The target was regulatory protein GemA from Gammaproteobacteria: MRLSKSRYIQLIHIAKTQLAWDDELYRSILMTLTSKSSCKEMTVPELDRVLEHMKSKGFKPVSKKRGKGRNSPISRDRAPGEKTPLDKLRQTWIEMAHGGYLRDGSEQALLTWSKNQAKRFNRGVAVERLEWLDDSVLILLIEQLKKWYQRLVKQEELANG

The starting design was a 63-residue minibinder: GVEFTQEALDVAEDIMEALPEADEFVAVPMEDPETGNPYYIFAFFRLDEDGDEFVATFTWYEN

In silico complex, binder last:
Amino acid sequence: MRLSKSRYIQLIHIAKTQLAWDDELYRSILMTLTSKSSCKEMTVPELDRVLEHMKSKGFKPVSKKRGKGRNSPISRDRAPGEKTPLDKLRQTWIEMAHGGYLRDGSEQALLTWSKNQAKRFNRGVAVERLEWLDDSVLILLIEQLKKWYQRLVKQEELANG
Amino acid sequence: GVEFTQEALDVAEDIMEALPEADEFVAVPMEDPETGNPYYIFAFFRLDEDGDEFVATFTWYEN
């Protein structure tokens, strides 16, 4: 992912605060590194140089992309052989989200996907909760989700090959 | 420091729930210079095909 100028400028301003640099120090460092006193005047490579310098001085950002966050489906822990079809569907969805294959790993996204898939089998349902799907529909959904997962894994392997 | 607490990550994800346009957050651990108390700045970004765009920042004090 290429970083935008907007992202660089935001991170540099946050880094200034974290490093406790006053304006005089900040501007002198910008001038030393880029011959410019304002981030708005800089190119992306110049902004990268400033940010990398600030990281070398102790700025340590950590990032996380949206995926399996707190809105991920909840899969109940059960003894082997006690897993329901819904447990299996949720566990597959969670695994795909953890692997980065889903733009939206939330319970609502799984419900939306499930309802759209069920329509393809002439099993369309008007449900607001995954718990309301019967087992015959859930079994079909599990098979479709696993096929999609296998296709995504294969596509990633081919892109890396 | 260099480490996130699970509480800070949970807070950032709660905020992202309220920001459907945000696809990524960046978190920065901070120290209040007057009290020495830790806090965090969270910056949220939307990721598009052409790059990213800034969405919002939030400040959160770790109790």

All structures were generated by a model, and the effects on binding were predicted from them rather than measured.

Round 1 tried D48E, for which predicted binding held steady, so the starting design remained the incumbent. Binder D48, on strand 2, had only grazed target M1, and the glutamate found no consistent partner in a shifted pose. There was probably little interaction to lose.

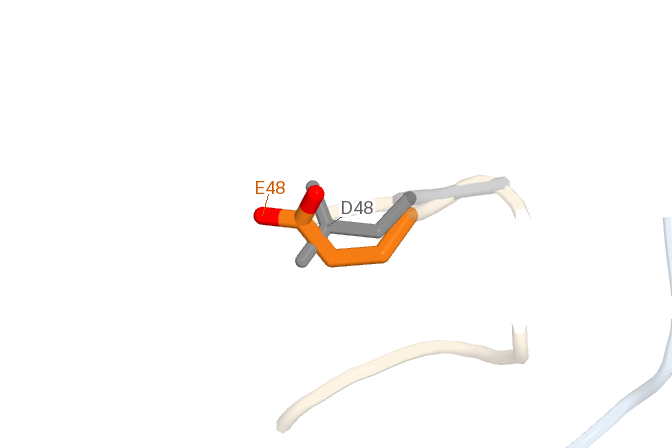
D48E is shown with the old side chain in gray and the new one in orange, with no target residue (blue in these close-ups) near enough to draw. Throughout, dashed lines are the polar contacts of just the one model drawn; the text counts only contacts that most of the models share.

In round 2, E13L+I41A was likely neutral for binding relative to the incumbent, and was not kept. The binder's helix 1 gave up the salt bridge from E13 to target K64, the small alanine on strand 2 hardly reached target I14, and the pose moved. These losses do not explain the unchanged result, though they suggest that neither contact was essential.

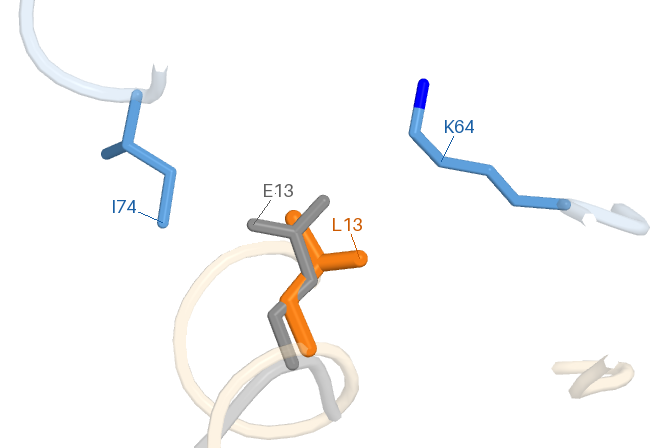
E13L is shown with target K64 and I74.

Round 3 placed E24Q in the incumbent, where it seemed unfavorable to predicted binding and was dropped. Binder E24, on strand 1, had formed a salt bridge with target R7 and rested against target K65. The variant could not be placed on GemA reliably. Glutamine is about the size of glutamate but neutral, so the charge probably mattered.

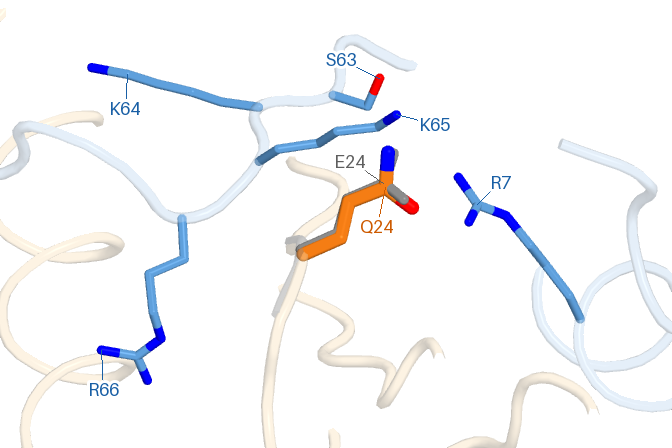
E24Q is overlaid on the earlier pose, with target R7 and S63 through R66.

With F4V in round 4, the target was expected to be held more tightly, and this variant became the incumbent. Both side chains at this binder loop position lay against target V62, but the pose shifted and binder F45 gained contact with target L11. The smaller valine may have let the binder settle better while preserving a hydrophobic contact.

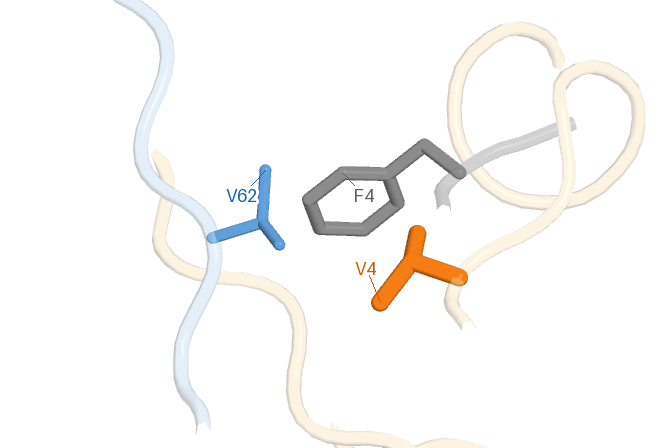
F4V is shown beside target V62.

Round 5's D52E+F54L probably left the binder binding less tightly, and was discarded. On binder strand 3, D52 had made a network of hydrogen bonds with target S4. Glutamate kept the salt bridge to target R7 but only part of that network, and lost target L3, while leucine still met target Q10. As the pose moved, binder F45 left target L11 and binder L47 left target K65. The longer acid may have fitted poorly, but the substitutions were not tested separately.

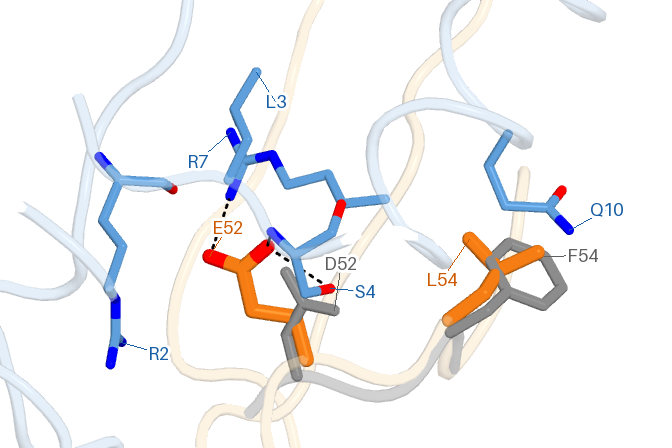
D52E+F54L is shown with target R2, L3, S4, R7 and Q10.

For M30R in round 6, computed binding was much lower, and the incumbent stood. Binder M30, on strand 1, had nestled against target T17 and Q18, whereas the arginine variant had no dependable pose. A long, charged side chain presumably suited this stretch of target helix less well than a hydrophobic one.

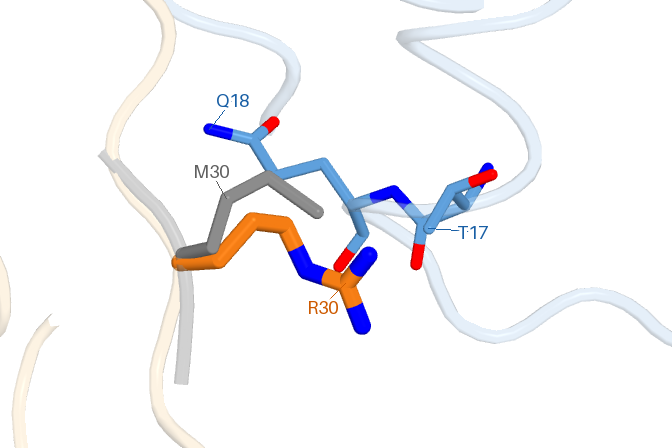
M30R is overlaid on the earlier pose beside target T17 and Q18.

In round 7, E17D was predicted to be neutral for binding and was not carried forward. Binder E17, on helix 1, had skimmed target R70 and N71. In a shifted pose, aspartate sat against that arginine and formed a salt bridge with it. Exposed ion pairs often barely repay the cost of displacing water, which may be why this one brought no benefit.

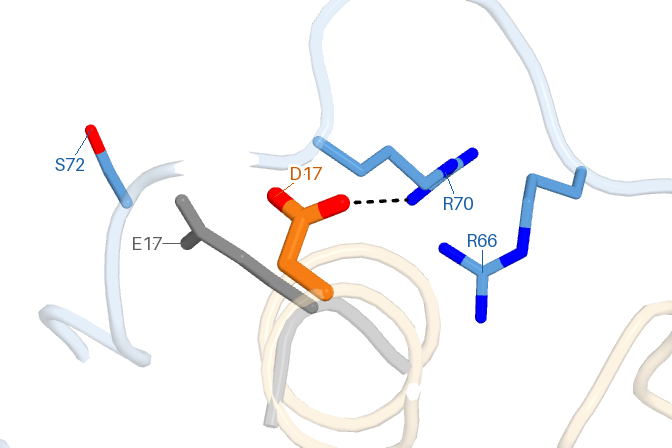
E17D is shown with target R66, R70 and S72.

Round 8 introduced D50T, which seemed inconsequential for modelled binding and was left out. The binder's loop aspartate had only brushed target R2, and threonine had no lasting contact. The pose moved, with binder D52 gaining packing against target S4 and binder F45 losing target L11, changes that may have offset each other.

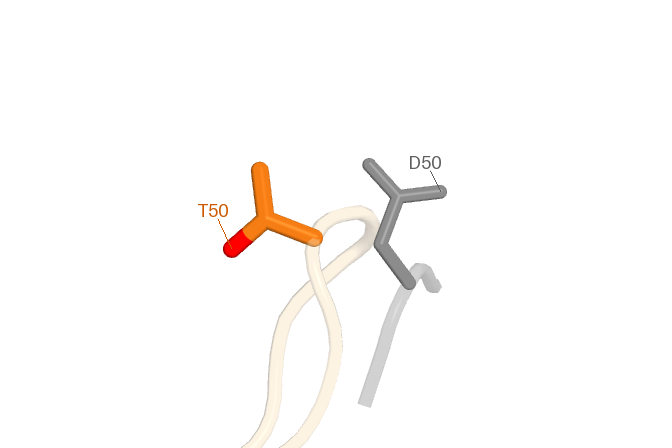
D50T is shown with no target residue close enough to draw.

With P29A+M30I in round 9, the target was predicted to be held far more tightly, and both substitutions joined F4V in the incumbent. On binder strand 1, position 29 kept its backbone hydrogen bond to target Q18, and position 30 still lay against target T17 and Q18. The pose shifted and binder F45 lost target L11, so the contacts do not account for the gain. Removing proline and adding a beta-branched residue could both favor a regular strand, but neither can be credited alone.

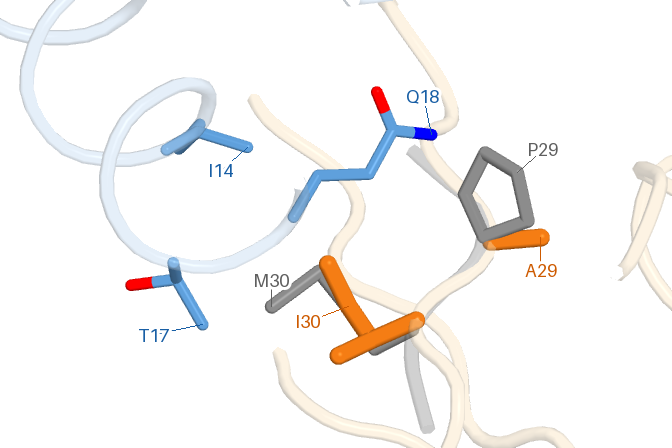
P29A+M30I is shown with target I14, T17 and Q18.

Round 10's Y39E probably left the binder holding GemA less tightly, and was rejected. Binder Y39, on strand 2, had made only marginal contact with target T17, and glutamate had no stable partner in the altered pose. That small loss hardly explains the result, though the ring may have helped support the binder's own sheet.

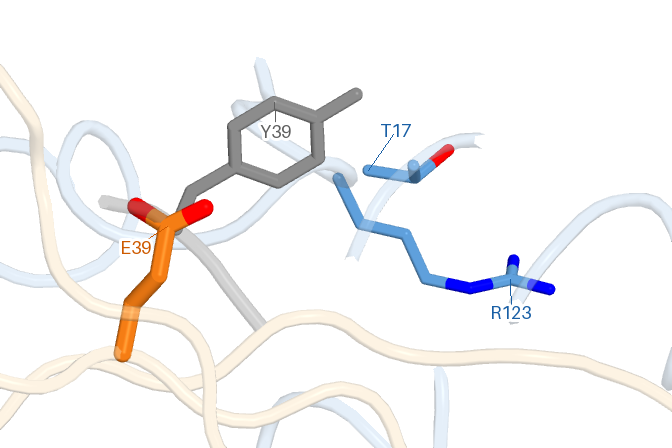
Y39E is shown with target T17 and R123.

For V26R in round 11, predicted binding was far lower, so valine stayed. From binder strand 1, V26 had tucked against target L11 and P61, and with arginine no trustworthy pose emerged. The likely problem was forcing a large, charged group into a small hydrophobic site.

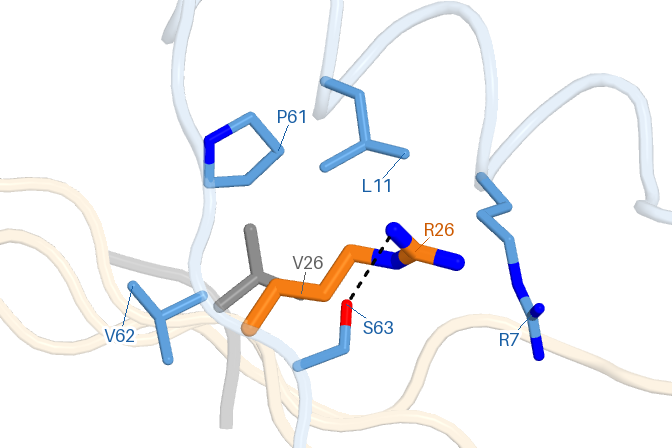
V26R is shown with target R7, L11, P61, V62 and S63.

In round 12, P20Y was likely beneficial for binding, and the incumbent became F4V+P20Y+P29A+M30I. The binder's loop proline had contacted target S75 and R78, whereas tyrosine lay against target P73. Binder D23 gained a salt bridge to target R66 and binder D52 gained contact with target L3, although binder L19 lost its backbone hydrogen bond to target R66. Aromatic rings stack well on proline, which may have contributed alongside the new salt bridge.

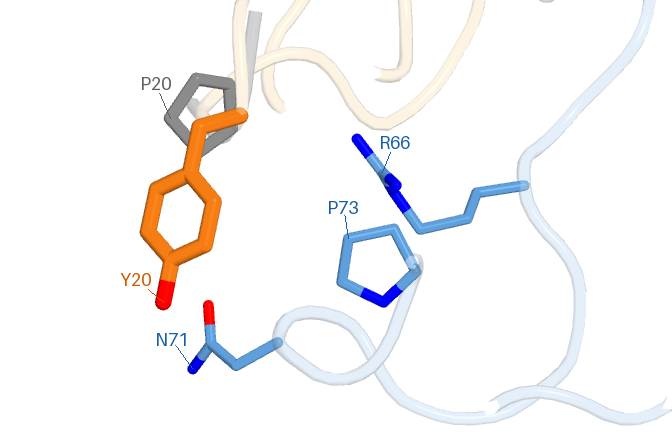
P20Y is shown with target R66, N71 and P73.

Round 13 placed E3D+E49K in the incumbent, where the pair seemed strongly unfavorable to predicted binding and was dropped. Both positions were in binder loops: E3 had formed a salt bridge with target K60, while E49 had no regular partner. The variant could not be positioned with confidence. Shortening one acid or reversing the other's charge could have been responsible, as could both together.

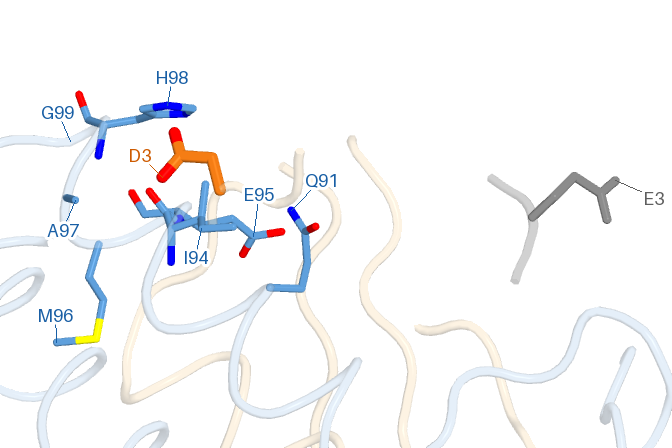
E3D is overlaid on the earlier pose, with target Q91 and I94 through G99.

With L9M in round 14, the target was expected to be held about equally tightly, and the incumbent was retained. On binder helix 1, leucine had scarcely reached target V62, while methionine rested on target V62 and K64. Binder V11, Y20 and W60 also picked up target E143, I74 and L140, respectively. The added contacts do not explain the flat result, and may simply have been too peripheral to help.

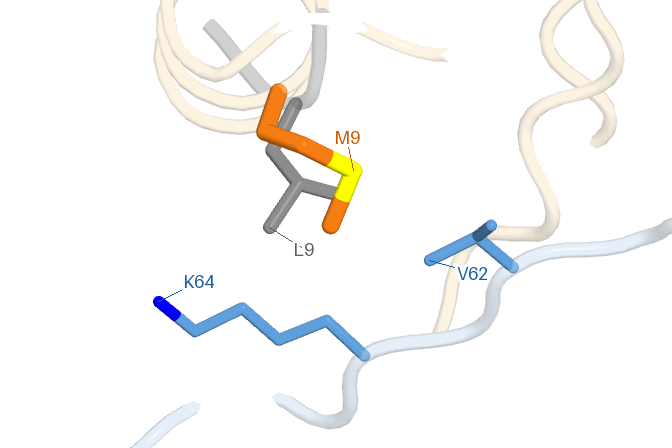
L9M is shown beside target V62 and K64.

Round 15's G51E+F54P probably left the binder binding less tightly, and was set aside. On binder strand 3, position 51 traded a glancing contact with target R2 for one with target S4, and position 54 left target Q10 and merely grazed target S6. In the shifted pose, binder D14 reached target K147, but binder L47 lost target K65, and binder D52 lost target L3 and its hydrogen bond to the backbone of target S4. Proline may have distorted the strand, though replacing the flexible glycine could also have hurt.

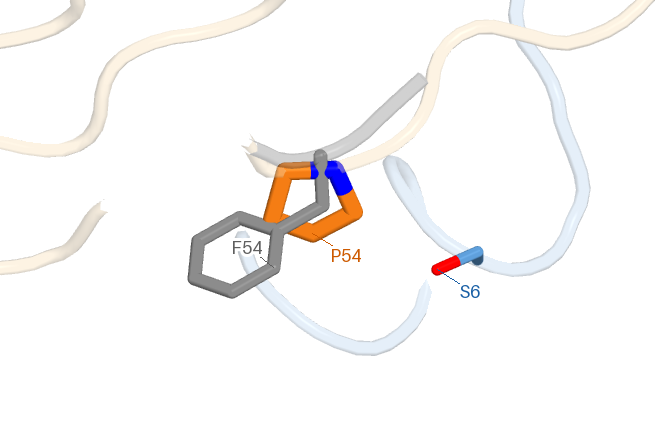
F54P is shown beside target S6.

For E13Y+A27Y in round 16, modelled binding was much lower, and neither substitution was kept. On binder helix 1, Y13 replaced the salt bridge to target K64 with simple packing. On strand 1, Y27 preserved the backbone pairing with target V62 and pressed against target V62 and K64. Binder E24 and V26 gained target S63 and binder I41 gained target T17, but binder V4 lost target V62. Since E13 had been replaced without apparent cost in round 2, crowding by the tyrosines seemed a likelier cause than the lost charge.

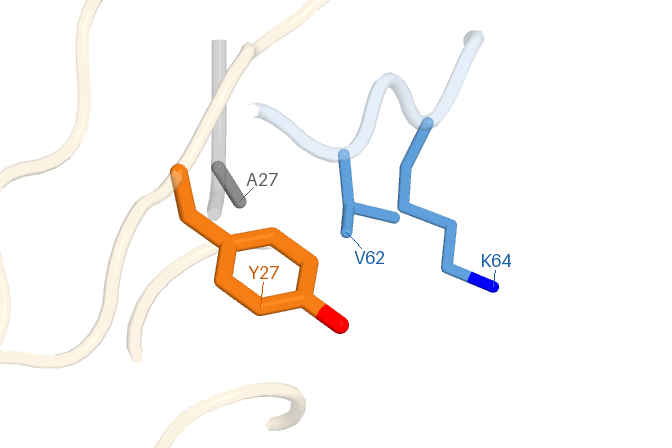
A27Y is shown with target V62 and K64.

In round 17, E24W was likely very detrimental to binding relative to the incumbent, and was discarded. On binder strand 1, tryptophan spread over target R7, S63 and K65 but could not form glutamate's salt bridge to the arginine. The pose moved, breaking the salt bridge from binder D23 to target R66 and separating binder L47 and D52 from target K65 and L3, respectively. Taken with E24Q, this suggested that neither polarity nor bulk could replace the negative charge.

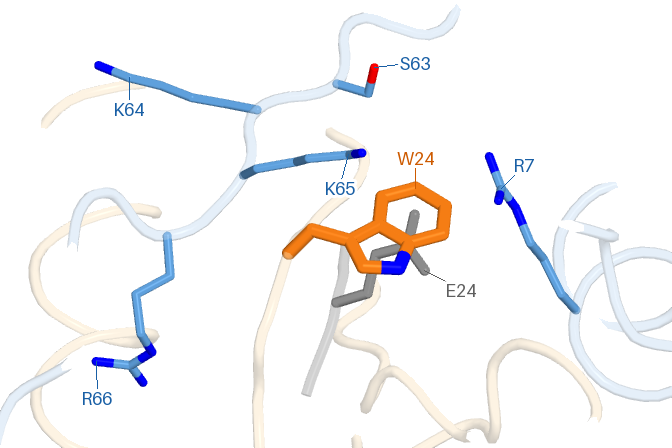
E24W is shown with target R7 and S63 through R66.

Round 18 introduced Y39T+F54S, which seemed highly unfavorable to computed binding and was not adopted. Threonine on binder strand 2 lost the faint contact with target T17, while serine on strand 3 met target W132 instead of Q10 in a changed pose. Binder V26 gained target S63 and binder E53 gained target S4 and R7, but binder D23 lost its salt bridge to target R66, and binder L47 left target M1 and K65. Removing both aromatic rings may have changed how the sheet sat, though their separate effects were unresolved.

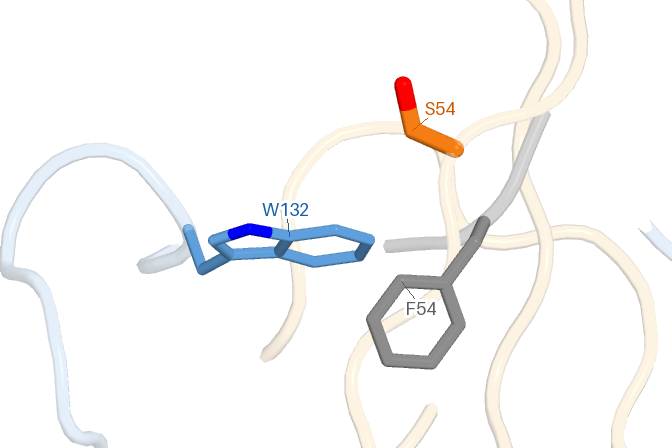
F54S is shown beside target W132.

The best design overall was F4V+P20Y+P29A+M30I, which had a confidently modelled interface and was predicted to bind far better than the start: GVEVTQEALDVAEDIMEALYEADEFVAVAIEDPETGNPYYIFAFFRLDEDGDEFVATFTWYEN

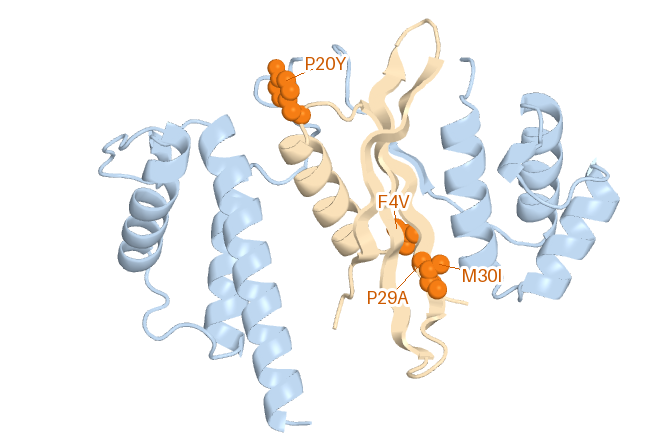
The final complex is shown with the target in pale blue, the binder in pale orange and the side chains that differ from the start as orange spheres.

The predictions favored a binder whose strand 1 paired with GemA backbone to backbone, with binder D23, F25 and A27 meeting target R66, K64 and V62. Compact hydrophobic side chains suited that strand: V26 against target L11 and P61, V28 among target I14, Q18, F59 and P61, and the A29 and I30 pair beside target T17 and Q18. In the binder's loops, valine was preferred to phenylalanine at position 4, by target V62, and tyrosine to proline at position 20, where it reached target P73.

The favored designs also offered target R7 the binder acids E24 and D52, the latter hydrogen bonding to target S4 as well. They kept binder Y39, along with F54 against target Q10, although the evidence for D52 and F54 came only from paired substitutions. The predictions argued against arginine at binder positions 26 and 30, a neutral residue at 24, glutamate at 39, tyrosines together at 13 and 27, and E3D+E49K. Extra contacts from helix 1 brought no expected gain, so the priority appeared to be a well-seated strand with compact hydrophobic side chains, backed by acids facing target R7.